Interviewer: How does a small protein grip a site crowded with lysines and arginines, yet also offering exposed aromatic rings and a strand whose backbone can take hydrogen bonds? That is the problem posed by the protein component of bacterial ribonuclease P.

The target sequence is: MKQFGLSKKERIKSKKDFDFVFSNGEYIFSPNKTFKAVFYIKKETEEAVLQAAFAVSKKSGIAVWRNRVKRLMRESFRLNKNILLPLIVDKKALVQIIFSSNSISFKSNKKIFLKDVMPQIVDIMNQIKEKI

The starting minibinder, 88 residues long, is: SEEEMRELLELLKKYINAFNFLAKVEEEEGEKSEEEKALEKEAKRLKKEEDAALAELEAKVLAGEINREQLADEFYPIFMKFMDVDTQ

Co-folded model of the target and the binder:
Amino acid sequence: MKQFGLSKKERIKSKKDFDFVFSNGEYIFSPNKTFKAVFYIKKETEEAVLQAAFAVSKKSGIAVWRNRVKRLMRESFRLNKNILLPLIVDKKALVQIIFSSNSISFKSNKKIFLKDVMPQIVDIMNQIKEKI
Amino acid sequence: SEEEMRELLELLKKYINAFNFLAKVEEEEGEKSEEEKALEKEAKRLKKEEDAALAELEAKVLAGEINREQLADEFYPIFMKFMDVDTQ
């Protein structure tokens, strides 16, 4: 049985953490610019940490659509954490990532699927891996 | 200083890029439902509010009234107001 708390440790939730990442992070786009991220890396910490947040513009679509996009972004990250985790553990790094939608919208992509999102999120994660 | 102001303006432009992905989404002609028309109107309203909030923040940078930490501190509530952040 999976114990509690791990998913909460994987989330950026506090204003302080968001402020820190906004102020100190590096800004990147996915290859087709439908998604983007800002991220921060600290090496040689006391504990290996990987945290993420997922955001979708309120003006990009209706709430049901936005919730689906957030869910697909989260799933893309969760299914592919192995891109980052071995290196993060090996280097005892702290990595914080705020993923956000960029050019994707309900109007441009009324129906959106994991195959539309995952390659973009994975590419962002590979870009981040190169900086660890 | 002028260099510090330039750096803050560049950082603010990076922050603004978190919002501007819809600037390229054009109205498509065709059969739009009343619901789609209402969503487009709401999106335009939100964009106007968003632009006003960011312009006010930019004005503080230009006036030399804000440092890097304060910029992040003031950007956060704007981000949370206009972005739907996954809390789960």

Designer: The starting design uses three helices and a short strand. Its strand residues D84 and D86 pair with the backbone of target V56 and F54 while forming salt bridges to nearby basic residues. Binder Y15, F75 and F79 gather around target F22, and helix 2 runs past target K59 and F106. These structures are modeled, and every statement about binding is a prediction drawn from them, not a measurement.

Interviewer: The baseline is the best design so far, initially the start. What do F21Q, D84Y and V85W do to it?

Designer: Computed binding goes down sharply. In the baseline, binder F21 rests on target N102, D84 forms salt bridges with target R66 and K70, and V85 touches target F18. The variant cannot be placed reliably, so its contacts are unknown. Losing a charge while crowding the strand with two large rings may be costly, but no substitution is isolated.

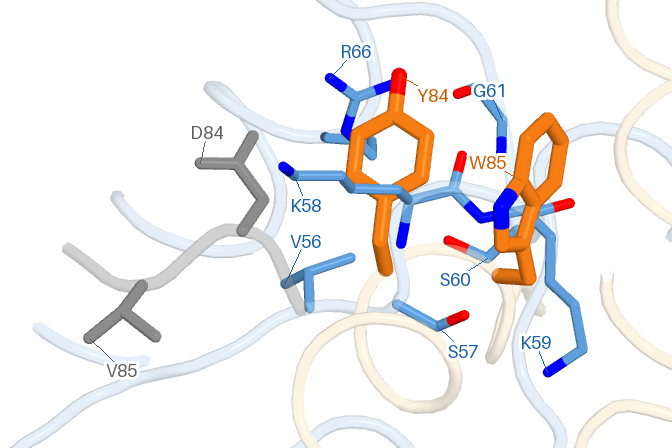
D84Y and V85W laid onto the baseline pose near target V56, K58 and R66, with old side chains gray, new ones orange and target residues blue. Throughout, dashed lines are the polar contacts of just the one model drawn; the text goes by what most predictions agree on, which may be fewer bonds.

Interviewer: What about L22Y, D73T and F79V?

Designer: Computed binding holds about level, so the baseline stays. On helix 1, Y22 loses the leucine's contact with target K59. On helix 3, T73 trades a salt bridge with target K15 for a backbone hydrogen bond, and the smaller V79 keeps target F22 but lets go of A55. Binder F19 also gains contact with target F22, which may offset some losses.

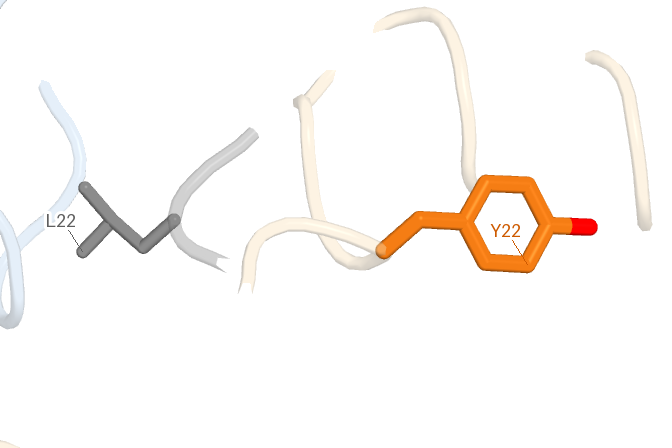
L22Y, with the old binder laid onto the new pose and no target residue close enough to draw.

Interviewer: And L22T with E50L and D86N?

Designer: A large drop in computed binding follows. Binder L22 and E50 originally meet target K59, the latter through a salt bridge, while D86 bridges to target R11 and R74. The variant has no dependable pose. Removing two acids that face basic residues is a plausible cause, though L22T could contribute.

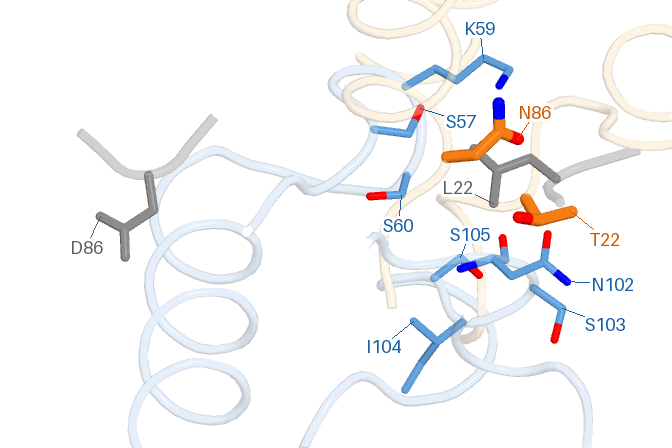
L22T and D86N superimposed on the baseline pose, with target S57, K59 and N102 among the residues drawn.

Interviewer: How do F21Q, A72H and D84W fare?

Designer: Computed binding goes down. Binder Q21 loses contact with target N102. On helix 3, H72 reaches beyond target D19 to F22 and S23. Binder W84 keeps the backbone pairing with target V56 and hydrogen-bonds to N67, but gives up both salt bridges. The added contacts evidently do not cover the cost, whichever substitution imposes it.

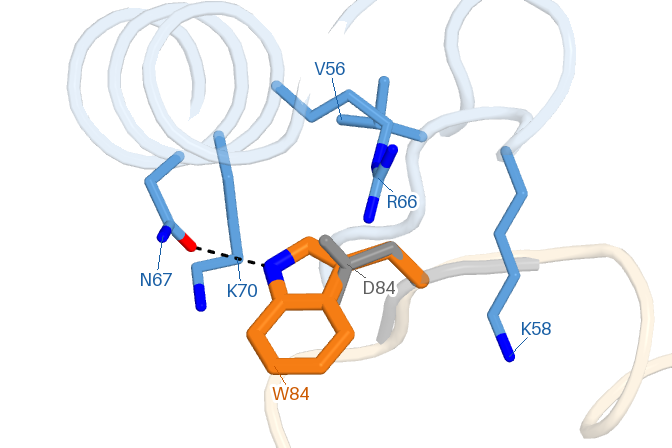
D84W beside target V56, R66, N67 and K70.

Interviewer: What happens with Y76A alone?

Designer: Computed binding hardly moves. The helix 3 tyrosine lies against target K15 and F18, whereas the alanine touches target F22. Helix 1 also adjusts, bringing binder L11 to target Y27 and binder L12 to target F22. The ring seems dispensable here despite sitting in the interface.

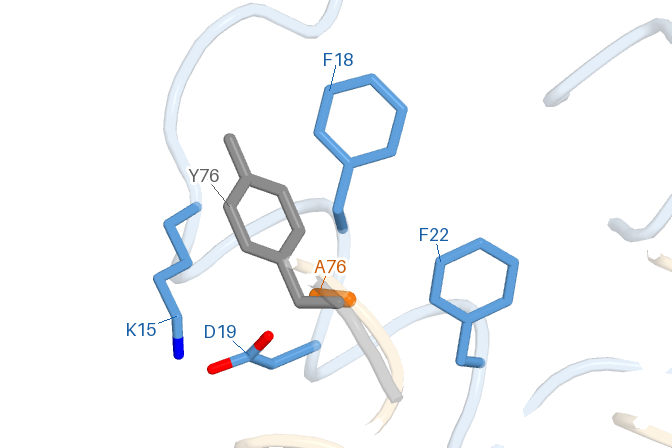
Y76A with target K15, F18, D19 and F22.

Interviewer: And L46Y?

Designer: That leaves computed binding about the same. Both leucine and tyrosine at this helix 2 position lie against target K58 and K59. Lysine has a long hydrocarbon stem, and either side chain can probably cover it.

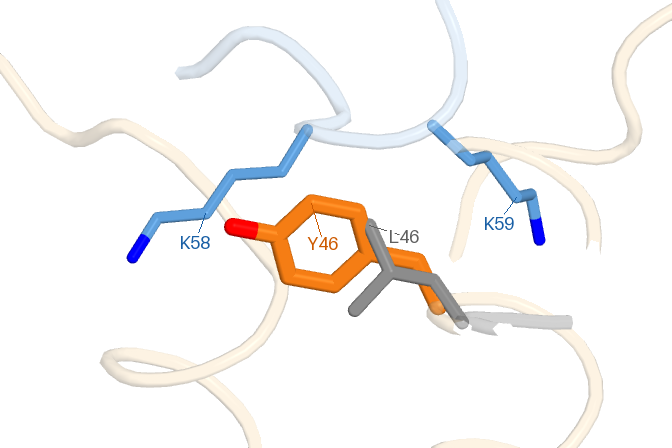
L46Y next to target K58 and K59.

Interviewer: What does F21S do?

Designer: There is no clear change in computed binding. The binder's phenylalanine touches target N102, while the serine sits against target Y27 and makes a backbone hydrogen bond to K36. This baseline apparently does not need a ring there, so ring loss alone is a poor explanation for the trials containing F21Q.

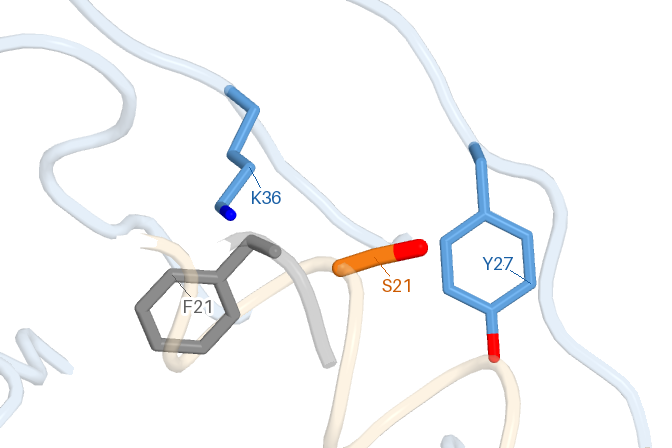
F21S near target Y27 and K36, with the old binder laid onto the new pose.

Interviewer: Suppose the substitutions are V25S, F82E and D84W.

Designer: Computed binding stays roughly where it is. Binder loop residue 25 goes from grazing target K107 to resting on it. E82 retains the phenylalanine's backbone pairing with target K58, a bond that needs no particular side chain. W84 again keeps the pairing with target V56 and swaps its salt bridges for a hydrogen bond to N67. The charge at binder position 84 can therefore be spared, at least in this combination.

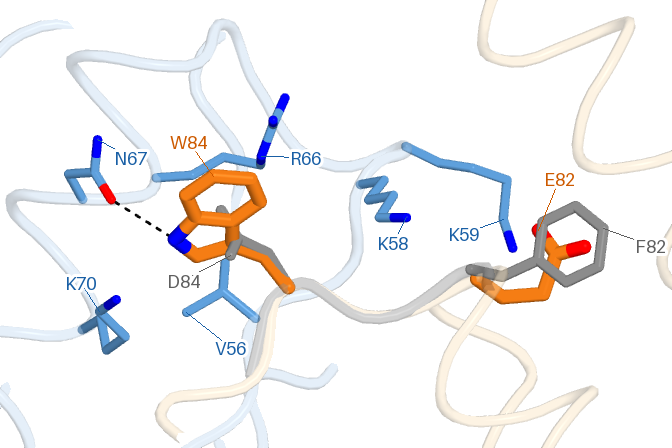
D84W and F82E with target V56, K58, R66, N67 and K70.

Interviewer: How about L11F, M80E and Q88W?

Designer: Computed binding is essentially unchanged. Binder positions 11 and 80 remain at the fringe of the interface. The terminal W88 keeps a backbone hydrogen bond to target R11 and adds packing against target L6, R11, F54 and R74. Binder E40 loses its salt bridge to target K107, but the contacts do not clearly explain why so much new packing brings no gain.

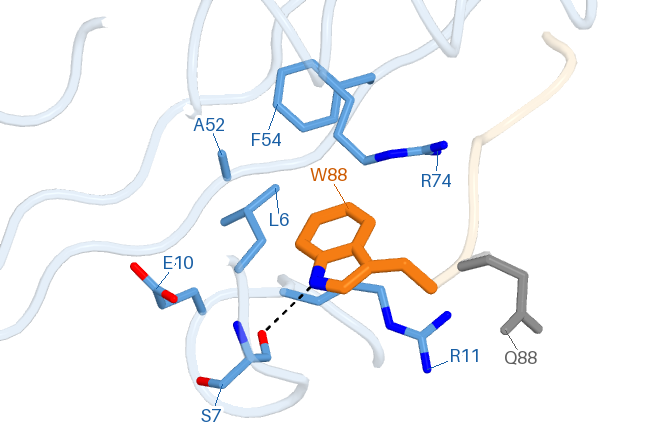
Q88W among target L6, S7, R11, F54 and R74.

Interviewer: What comes of L11Y, Y15H and F79D?

Designer: Computed binding falls steeply, and no trustworthy pose emerges. In the baseline, binder L11 only brushes the target, but Y15 and F79 both press on target F22, with F79 also reaching A55. I suspect the cost of burying an aspartate in that nonpolar patch, perhaps compounded by the smaller histidine.

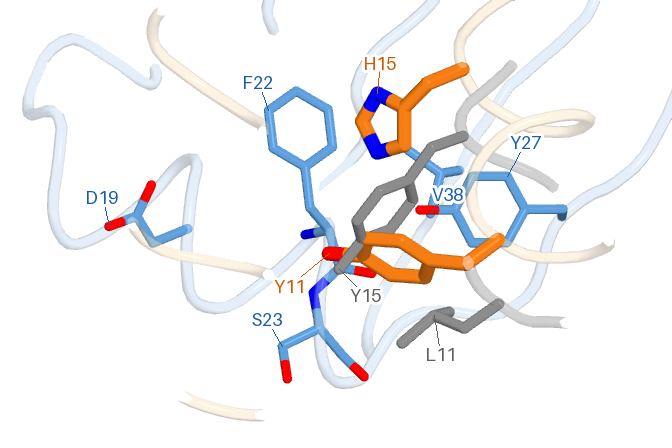
Y15H and L11Y laid onto the baseline pose near target D19, F22, S23 and Y27.

Interviewer: And E26P alone?

Designer: Computed binding goes up, and this becomes the baseline. The binder's loop residue only skims target K107 before and after, so direct contact does not explain it. Elsewhere, binder L11, L12 and K14 settle against target Y27, F22 and F29 respectively, and binder K32 no longer sits near the like charge of target K107. Proline restricts the backbone and may favor a loop shape that seats helix 1 better.

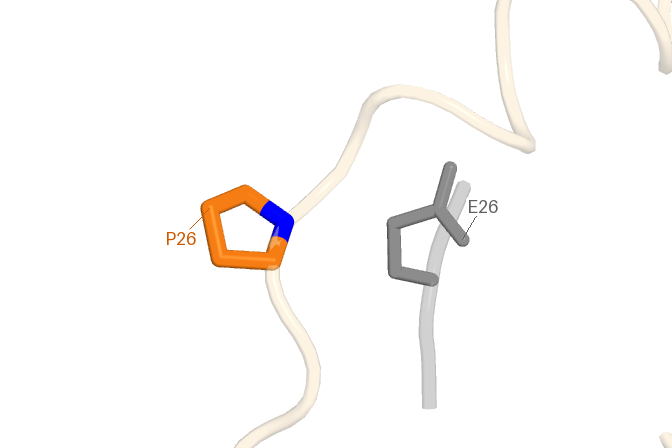
E26P, with the old binder overlaid on the new pose and no target residue near enough to show.

Interviewer: With P26 carried forward, what does F79Y do?

Designer: It makes little difference to computed binding. The tyrosine keeps target F22 but loses A55. The pose shifts, those new helix 1 contacts disappear, and binder M80 meets target F18. Tyrosine and valine both seem tolerated at binder position 79, which fits a preference for uncharged packing over one exact shape.

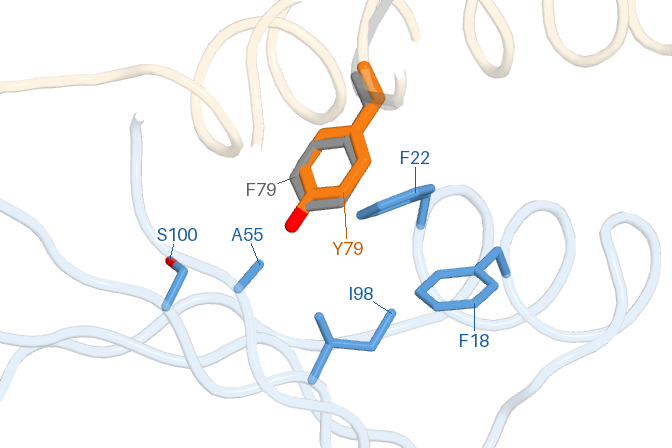
F79Y with target F18, F22, A55, I98 and S100.

Interviewer: What about A72T, D84I and V85D?

Designer: Together they send computed binding down. Binder T72 adds target F22 and S23 to its contact with D19. I84 touches target A55 but loses the salt bridges and the pairing with V56. D85 gains a salt bridge to target R66, where valine made only light contacts, yet binder D86 loses its backbone pairing with target F54. The strand appears to come unzipped, which may matter more than any one charge.

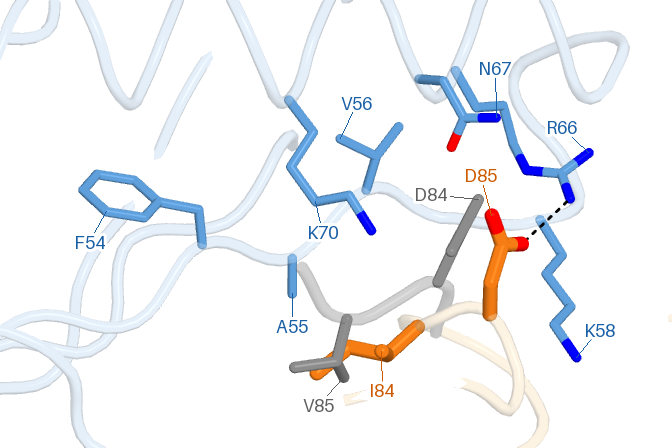
D84I and V85D beside target F54, A55, V56, R66 and K70.

Interviewer: And L12S?

Designer: Down goes computed binding. The helix 1 leucine lies against target F22, while serine finds no lasting partner. Neighbors rearrange too, with binder L11 and Y15 leaving target Y27. The leucine's nonpolar bulk probably helps position this helix, either against the target or within the binder.

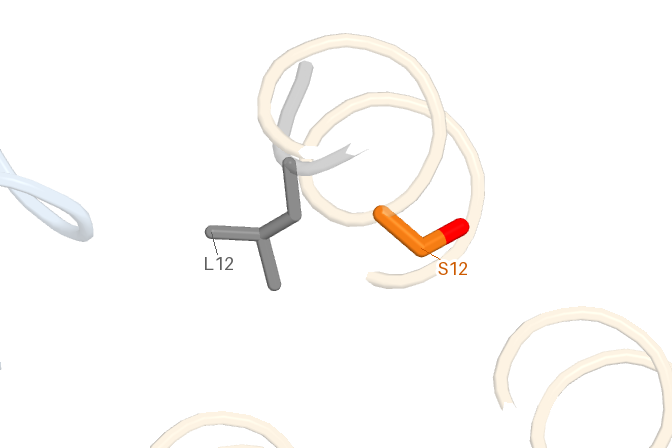
L12S, with the old binder placed on the new pose and no target residue within drawing range.

Interviewer: How do E35W, R68F and V85A compare with the baseline?

Designer: Computed binding goes up, and all three are carried forward. On helix 2, residue 35 leaves target I62 and, as tryptophan, lies against target F106 and K110. Its broad ring suits both an aromatic neighbor and a lysine stem. On helix 3, F68 loses the arginine's hydrogen bond to the backbone of target S23 and gains no stable contact. In the strand, A85 fits against target A55, which valine only grazed. The pose also shifts, taking binder L12 off target F22, so no single substitution can claim the gain.

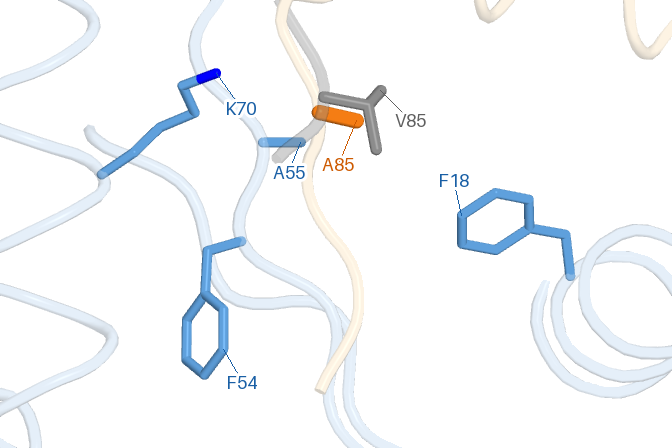
V85A with target F18, F54, A55 and K70.

Interviewer: On that baseline, what does M83F do?

Designer: Computed binding remains similar, and methionine stays. Either side chain at this strand position covers target A55, V56 and S57. The ring finds no additional partner, and a few contacts elsewhere lapse, including binder L22's backbone hydrogen bond to target S100.

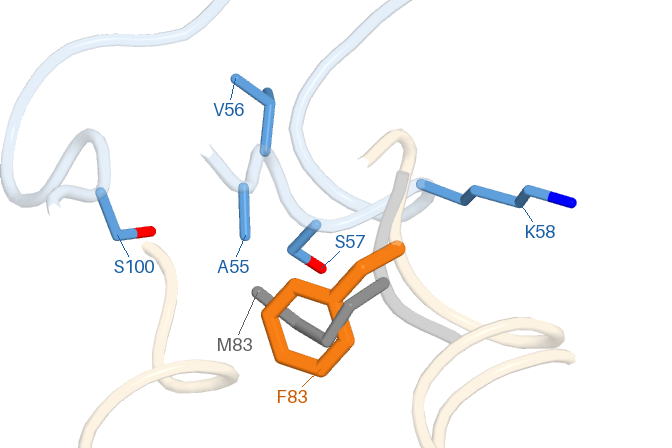
M83F against target A55, V56 and S57.

Interviewer: And L11Y by itself?

Designer: Computed binding is about even. The binder's leucine touches target S23, and tyrosine keeps that contact while adding packing and a hydrogen bond to target D19. An exposed hydrogen bond competes with water, which may limit its value. This also points toward Y15H or F79D in the earlier steep fall, although the baseline differs.

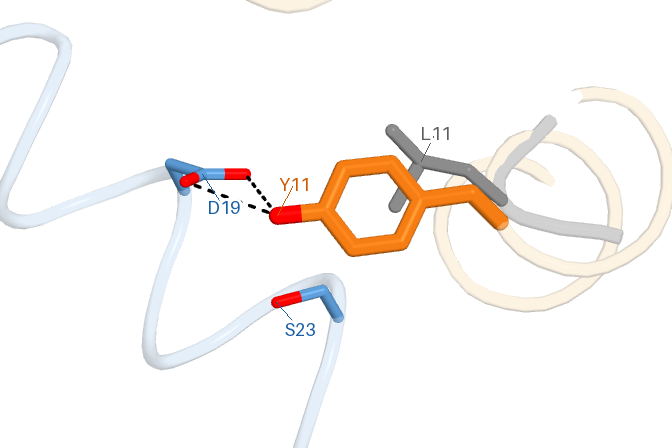
L11Y near target D19 and S23.

Interviewer: Which design comes out best overall?

Designer: The one carrying E26P, E35W, R68F and V85A. Its computed binding is far above the start's, and its interface is predicted with confidence.

Its sequence is: SEEEMRELLELLKKYINAFNFLAKVPEEEGEKSEWEKALEKEAKRLKKEEDAALAELEAKVLAGEINFEQLADEFYPIFMKFMDADTQ

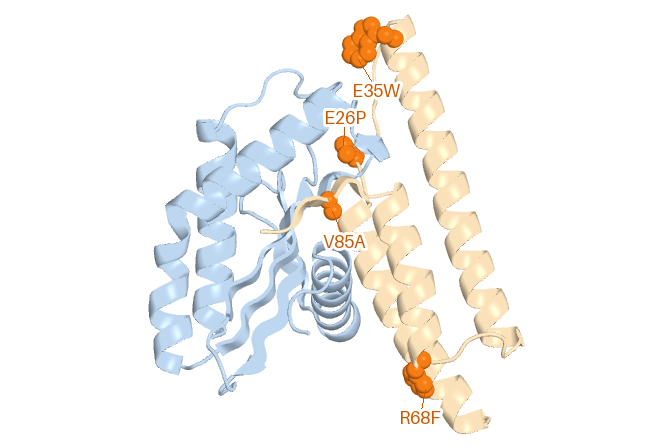
The whole final complex, with the target pale blue, the binder pale orange and the side chains that differ from the start as orange spheres.

Interviewer: So what does this target want from a binder?

Designer: The predictions favor backbone pairing from binder positions 82, 84 and 86 to target K58, V56 and F54. Aspartates at 84 and 86 complement target R66, K70 and R74, though 84 can lose its charge in one combination that keeps the pairing. Between them, methionine or phenylalanine serves at binder position 83, and a small alanine fits at 85.

Around target F18, F22 and Y27, they favor uncharged packing, supplied by binder Y15, A18, F21, F75 and F79, with leucine retained at 12. Proline at binder position 26 is the one gain isolated to a single substitution. Tryptophan at 35, against target F106 and K110, belongs to a favored combination.

They disfavor serine at binder position 12, along with combinations that put charge into the aromatic patch, remove the acids at 50 and 86 together, load both 84 and 85 with large rings, or break the strand's backbone pairing.